Researcher: The target is a RAMA domain-containing protein from Alphaproteobacteria.

Target sequence: MLYSPNRRWRAKVRADGTLITDDFKGSIHQVGAHVQGAPACNGWQFWCVNVEGRLVPIDFLRQKLRAGMN

Starting minibinder: MSVKQIVDQARAVLEPVLKSPEGKFSSSILLSVLNDELQYGELEPLTIRLARRLVREFKILRSLTSPRARRRRVRRIRRILDRYEAEDEALNQ

The predicted pose of the binder on its target:
């Protein structure tokens, strides 16, 4: 489950890395833009995962992958 | 991203994806990264081929319900990773 930074919106992560909220489905960018009613969104900086009660942007996880860290 | 980076990351999530929600989450993040790289990245041809193949293969793996089918797919993906790593090493000589 991913959350917006203010916890206002939630999205489930699909197997292929796309997100879904209610009936809307798309990339992390498209779903982020959709919930905000905006034309675009940087989903890496918008969506967060809950790690032991703290919200961590998923960009942190992407950076760990690119650096070869798990 | 390089072939080596992709291979290393795919290997790291390959077993966990079957065993835990954290592994499933990590594989989904990997696929999000690969899809972005394919759309916006400047990848070498071999890296493009690997990324496209892995997106397809992990999607199939996540759809399988039989433990036996899952193990066969894991072995298949591992062989794919080995082949691309070897081909990449040969090209960089």
């Amino acid at each position: 489950m991913l959350y917006s930074p203010n916890r206002r919106w939630r999205a489930k992560v699909r197997a292929d890395g796309t997100l879904i909220t209610d009936d809307f489905k798309g990339s992390i960018h498209q779903v982020g833009a959709h919930v905000q009613g905006a034309p675009a969104c940087n989903g890496w900086q918008f969506w967060c995962v809950n790690v032991e009660g703290r919200l961590v942007p998923i960009d942190f996880l992407r950076q760990k992958l690119r650096a070869g860290m798990n | 991203m390089s072939v080596k980076q992709i291979v290393d990351q795919a290997r790291a999530v390959l077993e966990p994806v079957l065993k835990s929600p954290e592994g499933k989450f990590s594989s989904s993040i990997l696929l999000s990264v690969l899809n972005d790289e394919l759309q916006y990245g400047e990848l070498e041809p071999l890296t493009i081929r690997l990324a496209r193949r892995l997106v397809r293969e992990f999607k199939i793996l996540r759809s399988l319900t039989s433990p036996r089918a899952r193990r066969r797919r894991v072995r298949r993906i591992r062989r794919i990773l080995d082949r691309y790593e070897a081909e990449d090493e040969a090209l960089n000589q």

Modeller: All structures and outcomes here come from computation, not from experiment.

Researcher: What happens with F25K and R70K in the binder?

Modeller: F25, in helix 2, rests against the target's L2, V13, V49 and L61, while R70, in helix 4, has no steady contact. The calculation strongly disfavors the mutant and finds no reliable pose. Placing a charged lysine in that hydrophobic patch is the likelier cause.

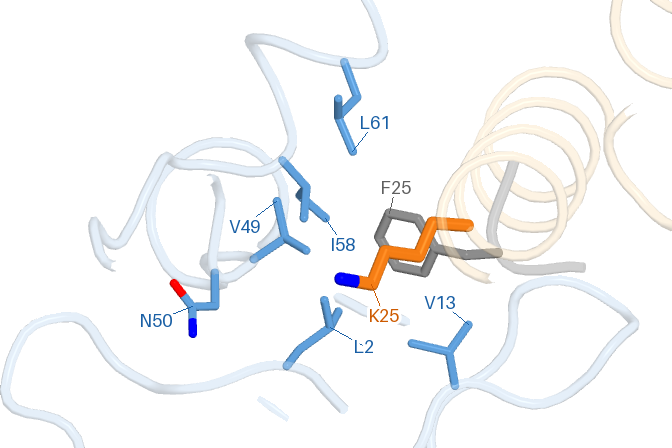
F25K near the target's L2, V13, V49 and L61, with the old side chain gray, the new one orange and target residues blue. Dashes in these pictures mark polar contacts in a single prediction; the text goes by what most predictions agree on, which may be fewer bonds.

Researcher: And S32A with V33I, both in helix 2?

Modeller: S32 hydrogen-bonds to the target's G17 backbone and touches W44; V33 meets the target's W44 and R62. This pair far outperforms the start in silico and becomes the best design so far. A32 gives up the hydrogen bond but lies against G17 and W44, and I33 keeps valine's partners. More nonpolar surface around the tryptophan may help, though neither substitution is isolated.

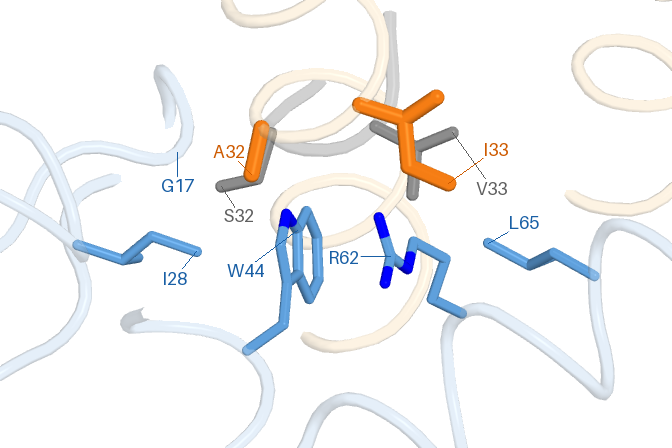
S32A and V33I near the target's G17, W44 and R62.

Researcher: Building on that, what about L31I and R62N?

Modeller: L31, in helix 2, touches the target's D16, and the binder's R62, in helix 3, touches the target's A15. The mutant underperforms badly in silico. Both contacts persist and N62 adds a hydrogen bond to the A15 backbone, but the binder's N35 loses one to the D16 backbone. That exchange does not readily explain so large a drop.

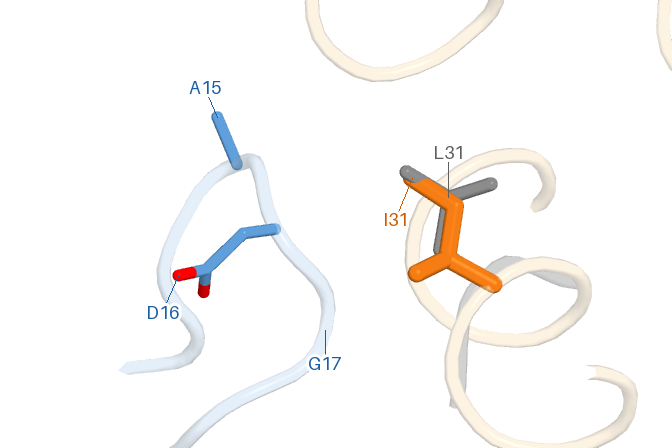
L31I near the target's A15, D16 and G17.

Researcher: How do K4P and Q5W fare in helix 1?

Modeller: Neither old residue holds a steady contact in the best design so far, although Q5 bonded to the target's R66 backbone at the start. The pair is heavily disfavored by the calculation, with no dependable pose. Proline might disturb the helix, or tryptophan might be hard to accommodate.

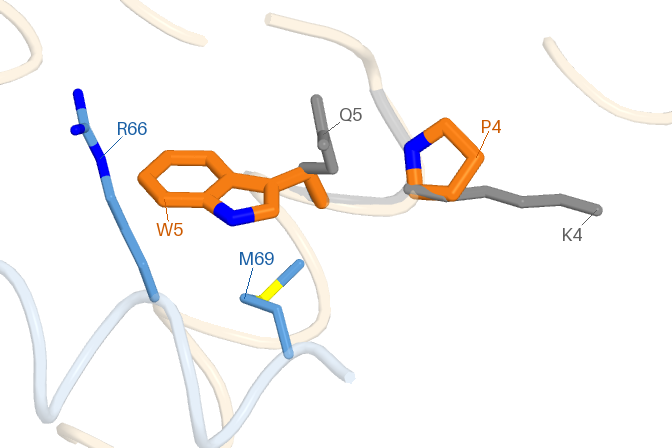
K4P and Q5W, overlaid on the earlier pose, near the target's R66 and M69.

Researcher: Suppose it is Q5M, together with R62K?

Modeller: Q5 has no regular partner, and the binder's R62 leans on the target's A15. In silico this mutant underperforms by a wide margin, and its placement is uncertain. Lysine keeps the charge but lacks arginine's flat guanidinium group, which may matter; Q5M could also be responsible.

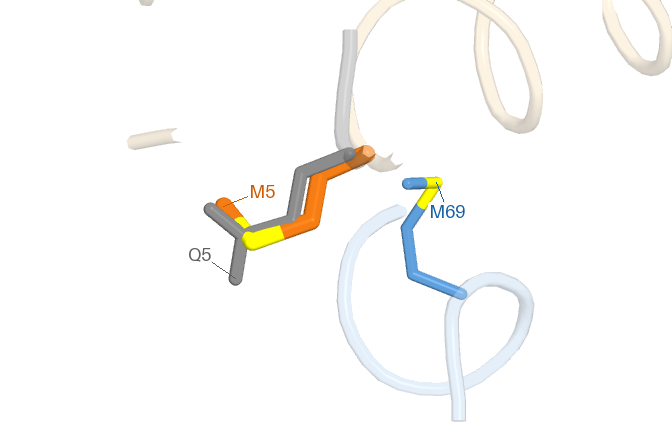
Q5M, overlaid on the earlier pose, near the target's M69.

Researcher: What do L30M and L31K do in helix 2?

Modeller: L30 grazes the target's L65, and L31 sits against its D16. The calculation strongly disfavors the change and yields no trustworthy complex. Lysine beside aspartate sounds attractive, but the leucines may supply nonpolar packing or support the binder's fold.

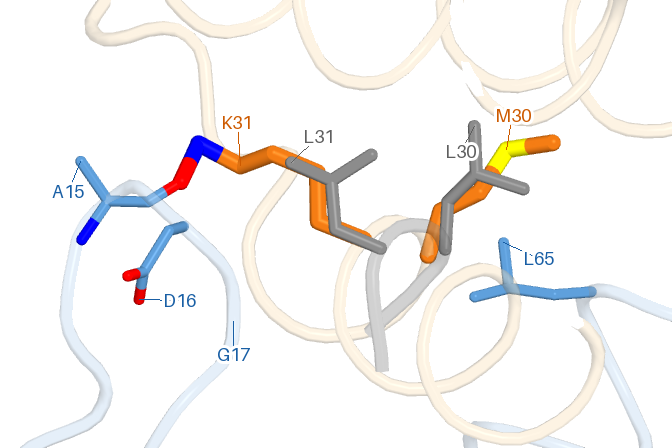
L30M and L31K near the target's D16 and L65.

Researcher: How about K4Q with S28N?

Modeller: K4 makes no lasting contact, whereas S28, in helix 2, hydrogen-bonds to the target's R14 backbone. The mutant greatly underperforms in silico, without a convincing pose. Serine's short reach may suit a close approach to the backbone that leaves too little room for asparagine.

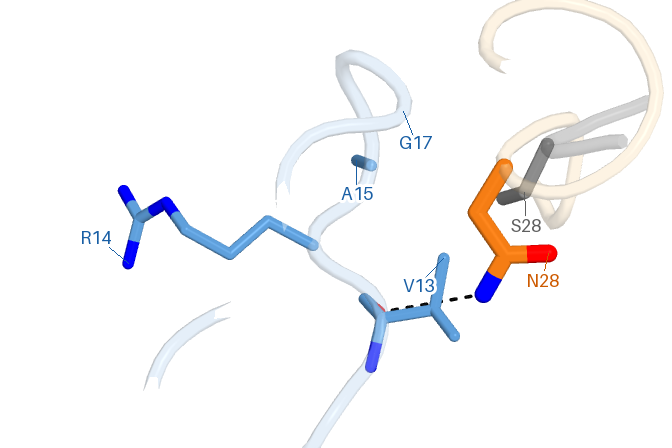
S28N near the target's V13, R14, A15 and G17.

Researcher: What comes of Q9M, S26N and L31I?

Modeller: Q9, in helix 1, brushes the target's L65 and R66. In helix 2, S26 skims the same L65 and L31 touches the target's D16. The calculation favors this combination, making it the best design so far. M9 settles against L65 and R66, while N26 and I31 make much the same contacts as before. The binder's I29 loses the target's L61, and N35 again loses its bond to D16. Methionine's flexible, nonpolar chain plausibly outweighs these losses, but the credit cannot be divided.

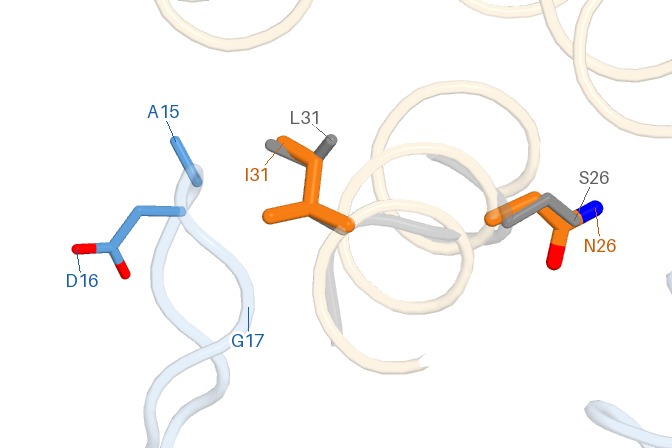
S26N and L31I near the target's A15, D16 and G17.

Researcher: From there, what about A12L and D36F?

Modeller: A12, in helix 1, just reaches the target's N70. D36, in helix 2, hydrogen-bonds to the target's H29 and W44. This mutant is sharply disfavored by the calculation and has no reliable pose. Phenylalanine cannot replace those bonds, which probably help position the helix, though A12L may contribute.

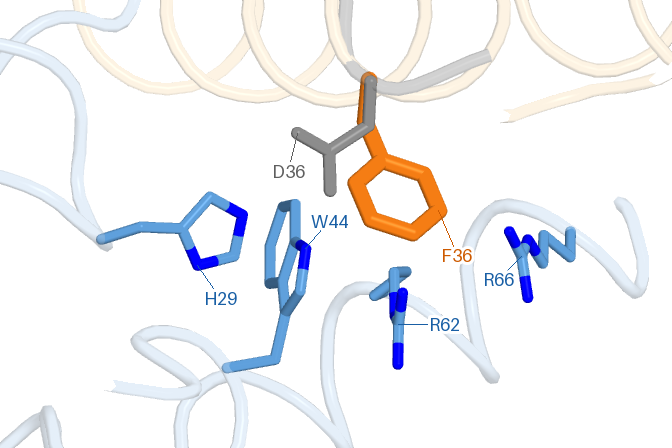
D36F, overlaid on the earlier pose, near the target's H29 and W44.

Researcher: And A12L combined with V13L and I31L?

Modeller: A12 lightly touches the target's N70, the binder's V13 grazes the target's L65 and N70, and I31 meets its D16. The trio underperforms in silico. L12 now packs against the target's G68, M69 and N70, L13 against its L65, and L31 still against D16. The binder's S28 and I29 gain contacts too, but F25 loses the target's L2, V13 and L61. Extra bulk in helix 1 may shift the binder and unseat that phenylalanine.

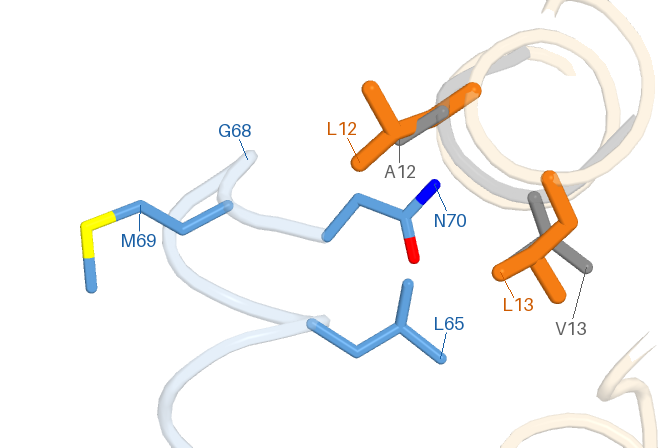
A12L and V13L near the target's L65, G68, M69 and N70.

Researcher: What is the prediction for F25G, I29N and L30K?

Modeller: Along helix 2, F25 covers the target's L2, V13 and L61, I29 meets its W44 and L65, and L30 skims that L65. The calculation disfavors them heavily, and no credible pose emerges. They strip away much of the hydrophobic face, and glycine may also loosen the helix.

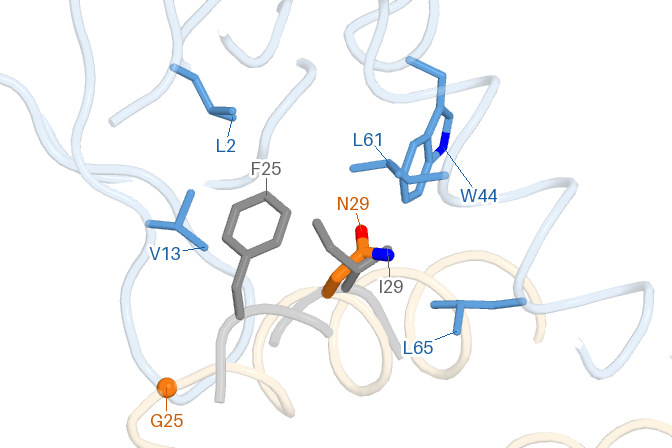
F25G and I29N, overlaid on the earlier pose, near the target's V13, W44, L61 and L65.

Researcher: How does D8N with K24E compare?

Modeller: Neither D8 in helix 1 nor K24 in helix 2 contacts the target steadily. The mutant outperforms the best design so far in silico and takes its place. N8 only brushes the target's G68, and E24 still has no partner. Elsewhere, A12 gains the target's G68, S28 packs against its A15, and F25 trades its L2 for I58. A small adjustment in seating may be involved, but the substituted residues' own contacts do not explain the gain.

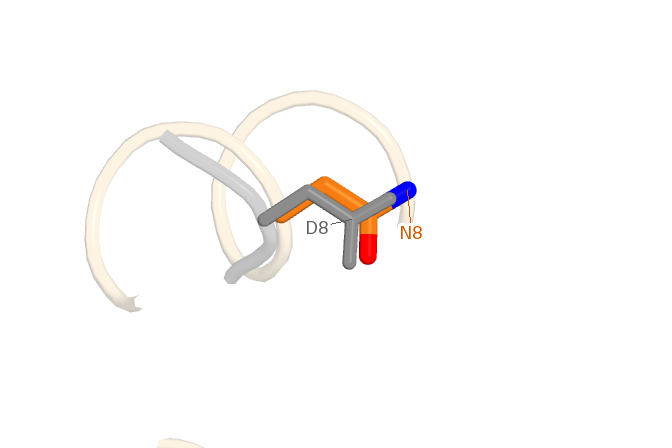
D8N, with no target residue close enough to be drawn.

Researcher: With those kept, what about M9Y, F25Y and I31L?

Modeller: On the target, M9 touches L65 and R66, F25 touches V13, V49, I58 and L61, and I31 touches D16. The calculation strongly disfavors this set. Y9 loses L65, Y25 loses V49 and I58, and L31 keeps D16. The binder's N35 regains its bond to D16, but its M1 leaves the target's R66, and A12 moves from the target's G68 to M69. Tyrosine's hydroxyl may suit the hydrophobic patch poorly, and a rigid ring at 9 may fit less well than methionine.

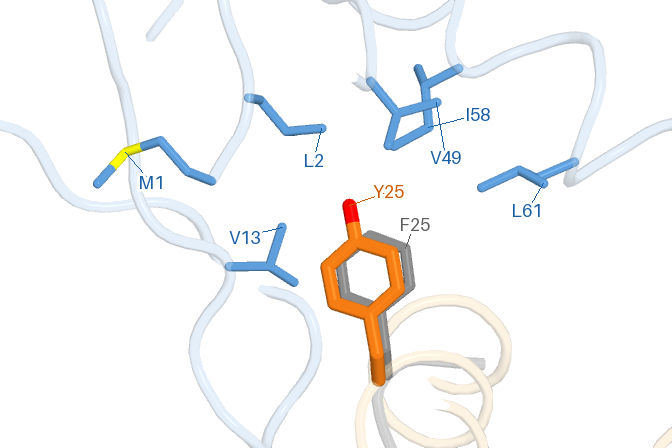
F25Y near the target's V13, V49, I58 and L61.

Researcher: What happens with S28K, I29A and A32F?

Modeller: S28 bonds to the target's R14 and A15 backbones, I29 lies against its W44, I58, L61 and L65, and A32 against its G17 and W44. The mutant underperforms severely in silico, with no settled pose. It probably crowds tight spots at 28 and 32 while leaving a hollow at 29.

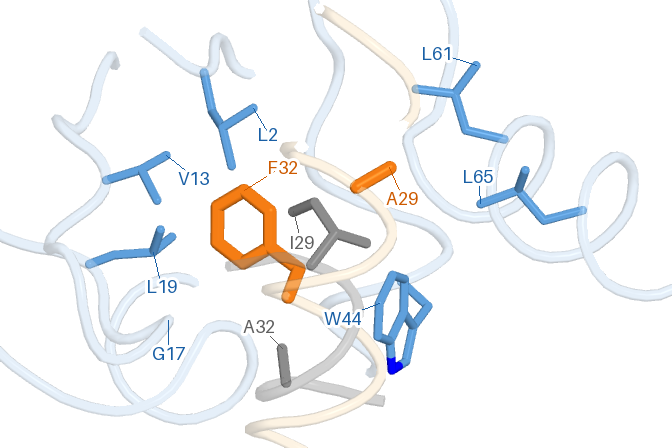
I29A and A32F near the target's G17, W44, L61 and L65.

Researcher: And returning to the starting residues with N26S, I31L and A32S?

Modeller: N26 now packs against the target's L65, I31 against its D16, and A32 against its G17 and W44. The reversal is disfavored by the calculation. L31 keeps D16, and hydrogen bonds form from S26 to the target's N70, from S32 to its G17 backbone and from N35 to its D16 backbone. However, F25 swaps the target's I58 for L2, and the binder's M1 and A12 lose the target's R66 and G68, respectively. Close packing seems to count for more than these added bonds.

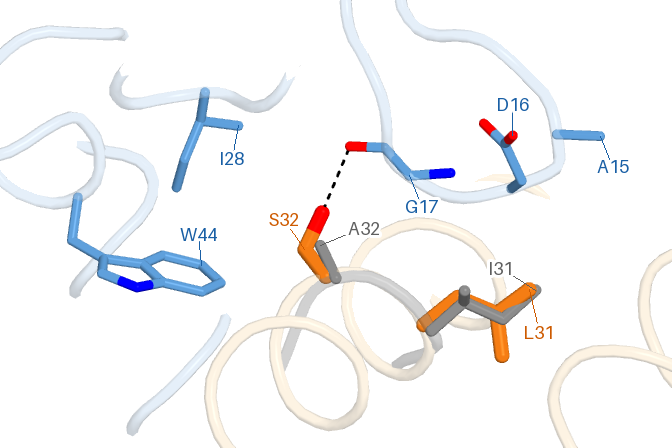
I31L and A32S near the target's D16, G17 and W44.

Researcher: What about M1S, A12L and D36Y?

Modeller: The binder's M1, in a loop, touches the target's R66, A12 touches its G68, and D36 bonds to its H29 and W44. In silico the mutant underperforms drastically, and no dependable pose appears. Tyrosine can hydrogen-bond but is probably too large to stand in for aspartate. As with D36F, though, A12L comes along and clouds the cause.

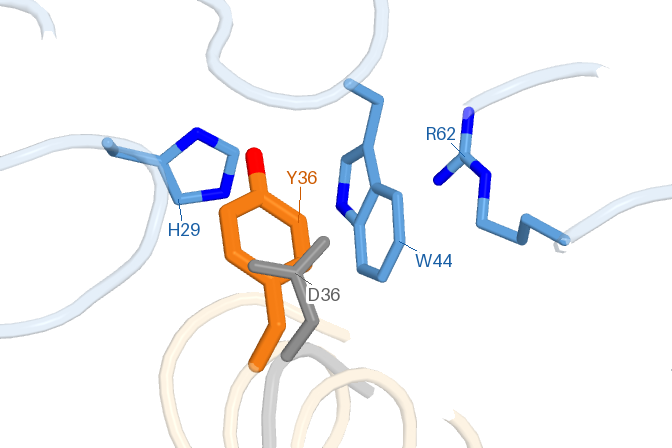
D36Y, overlaid on the earlier pose, near the target's H29 and W44.

Researcher: How do I33V and R62K turn out?

Modeller: I33 contacts the target's W44, R62 and L65, and the binder's own R62 contacts the target's A15. The calculation disfavors the pair. K62 keeps A15, but V33 no longer reaches L65. F25 and I29 both lose the target's I58, though F25 regains its L2, and S28 stops packing against A15. The shorter valine may loosen the fit, although R62K could share the blame.

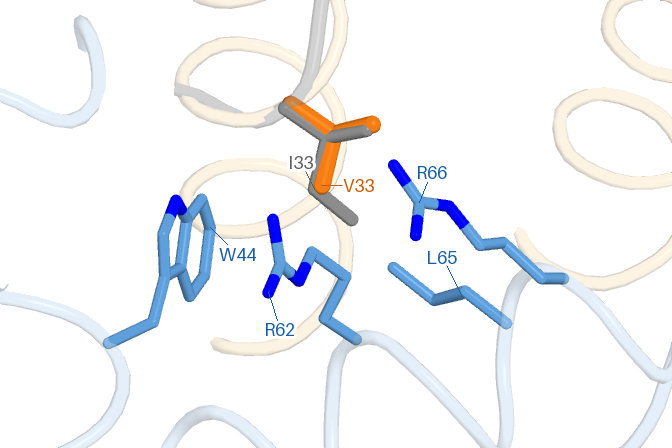
I33V near the target's W44, R62 and L65.

Researcher: Which design is best overall?

Modeller: The one carrying D8N, Q9M, K24E, S26N, L31I, S32A and V33I. It far outperforms the start in silico, and its interface is predicted with confidence.

Final sequence: MSVKQIVNMARAVLEPVLKSPEGEFNSSILIAILNDELQYGELEPLTIRLARRLVREFKILRSLTSPRARRRRVRRIRRILDRYEAEDEALNQ

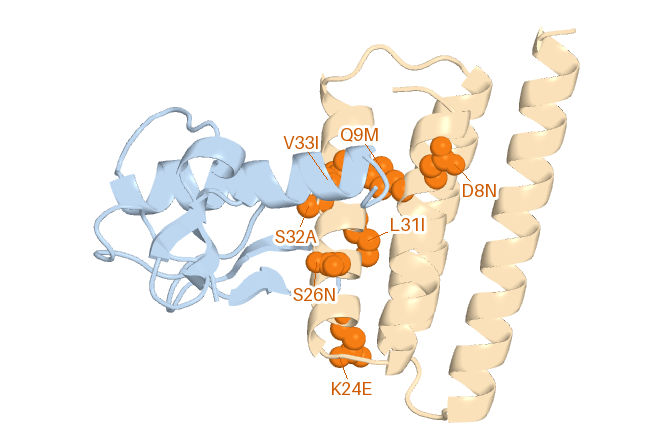
The whole final complex, with the target pale blue, the binder pale orange and side chains that differ from the start as orange spheres.

Researcher: So what does this target want from a binder?

Modeller: The predictions favor a hydrophobic face on helix 2, with F25, I29 and I33 covering the target's V13, W44, V49, I58, L61 and L65. They favor small residues near the target's backbone: serine at 28 to bond with R14 and A15, and alanine at 32 against G17 and W44. In the preferred model, the binder's D36 bonds to the target's H29 and W44, and E37 forms a salt bridge with its R66. At the edges, flexible M9 lies on the target's L65 and R66, while the binder's I31, K59 and R62 meet the target's A15–D16 loop.

Every mutant changes several residues, so single-position preferences remain inferences. Still, the predictions argue against polar or smaller residues at 25 and 29, added bulk at 12, 28 and 32, aromatic rings at 36, replacing the binder's R62, and giving up packing just to gain a hydrogen bond.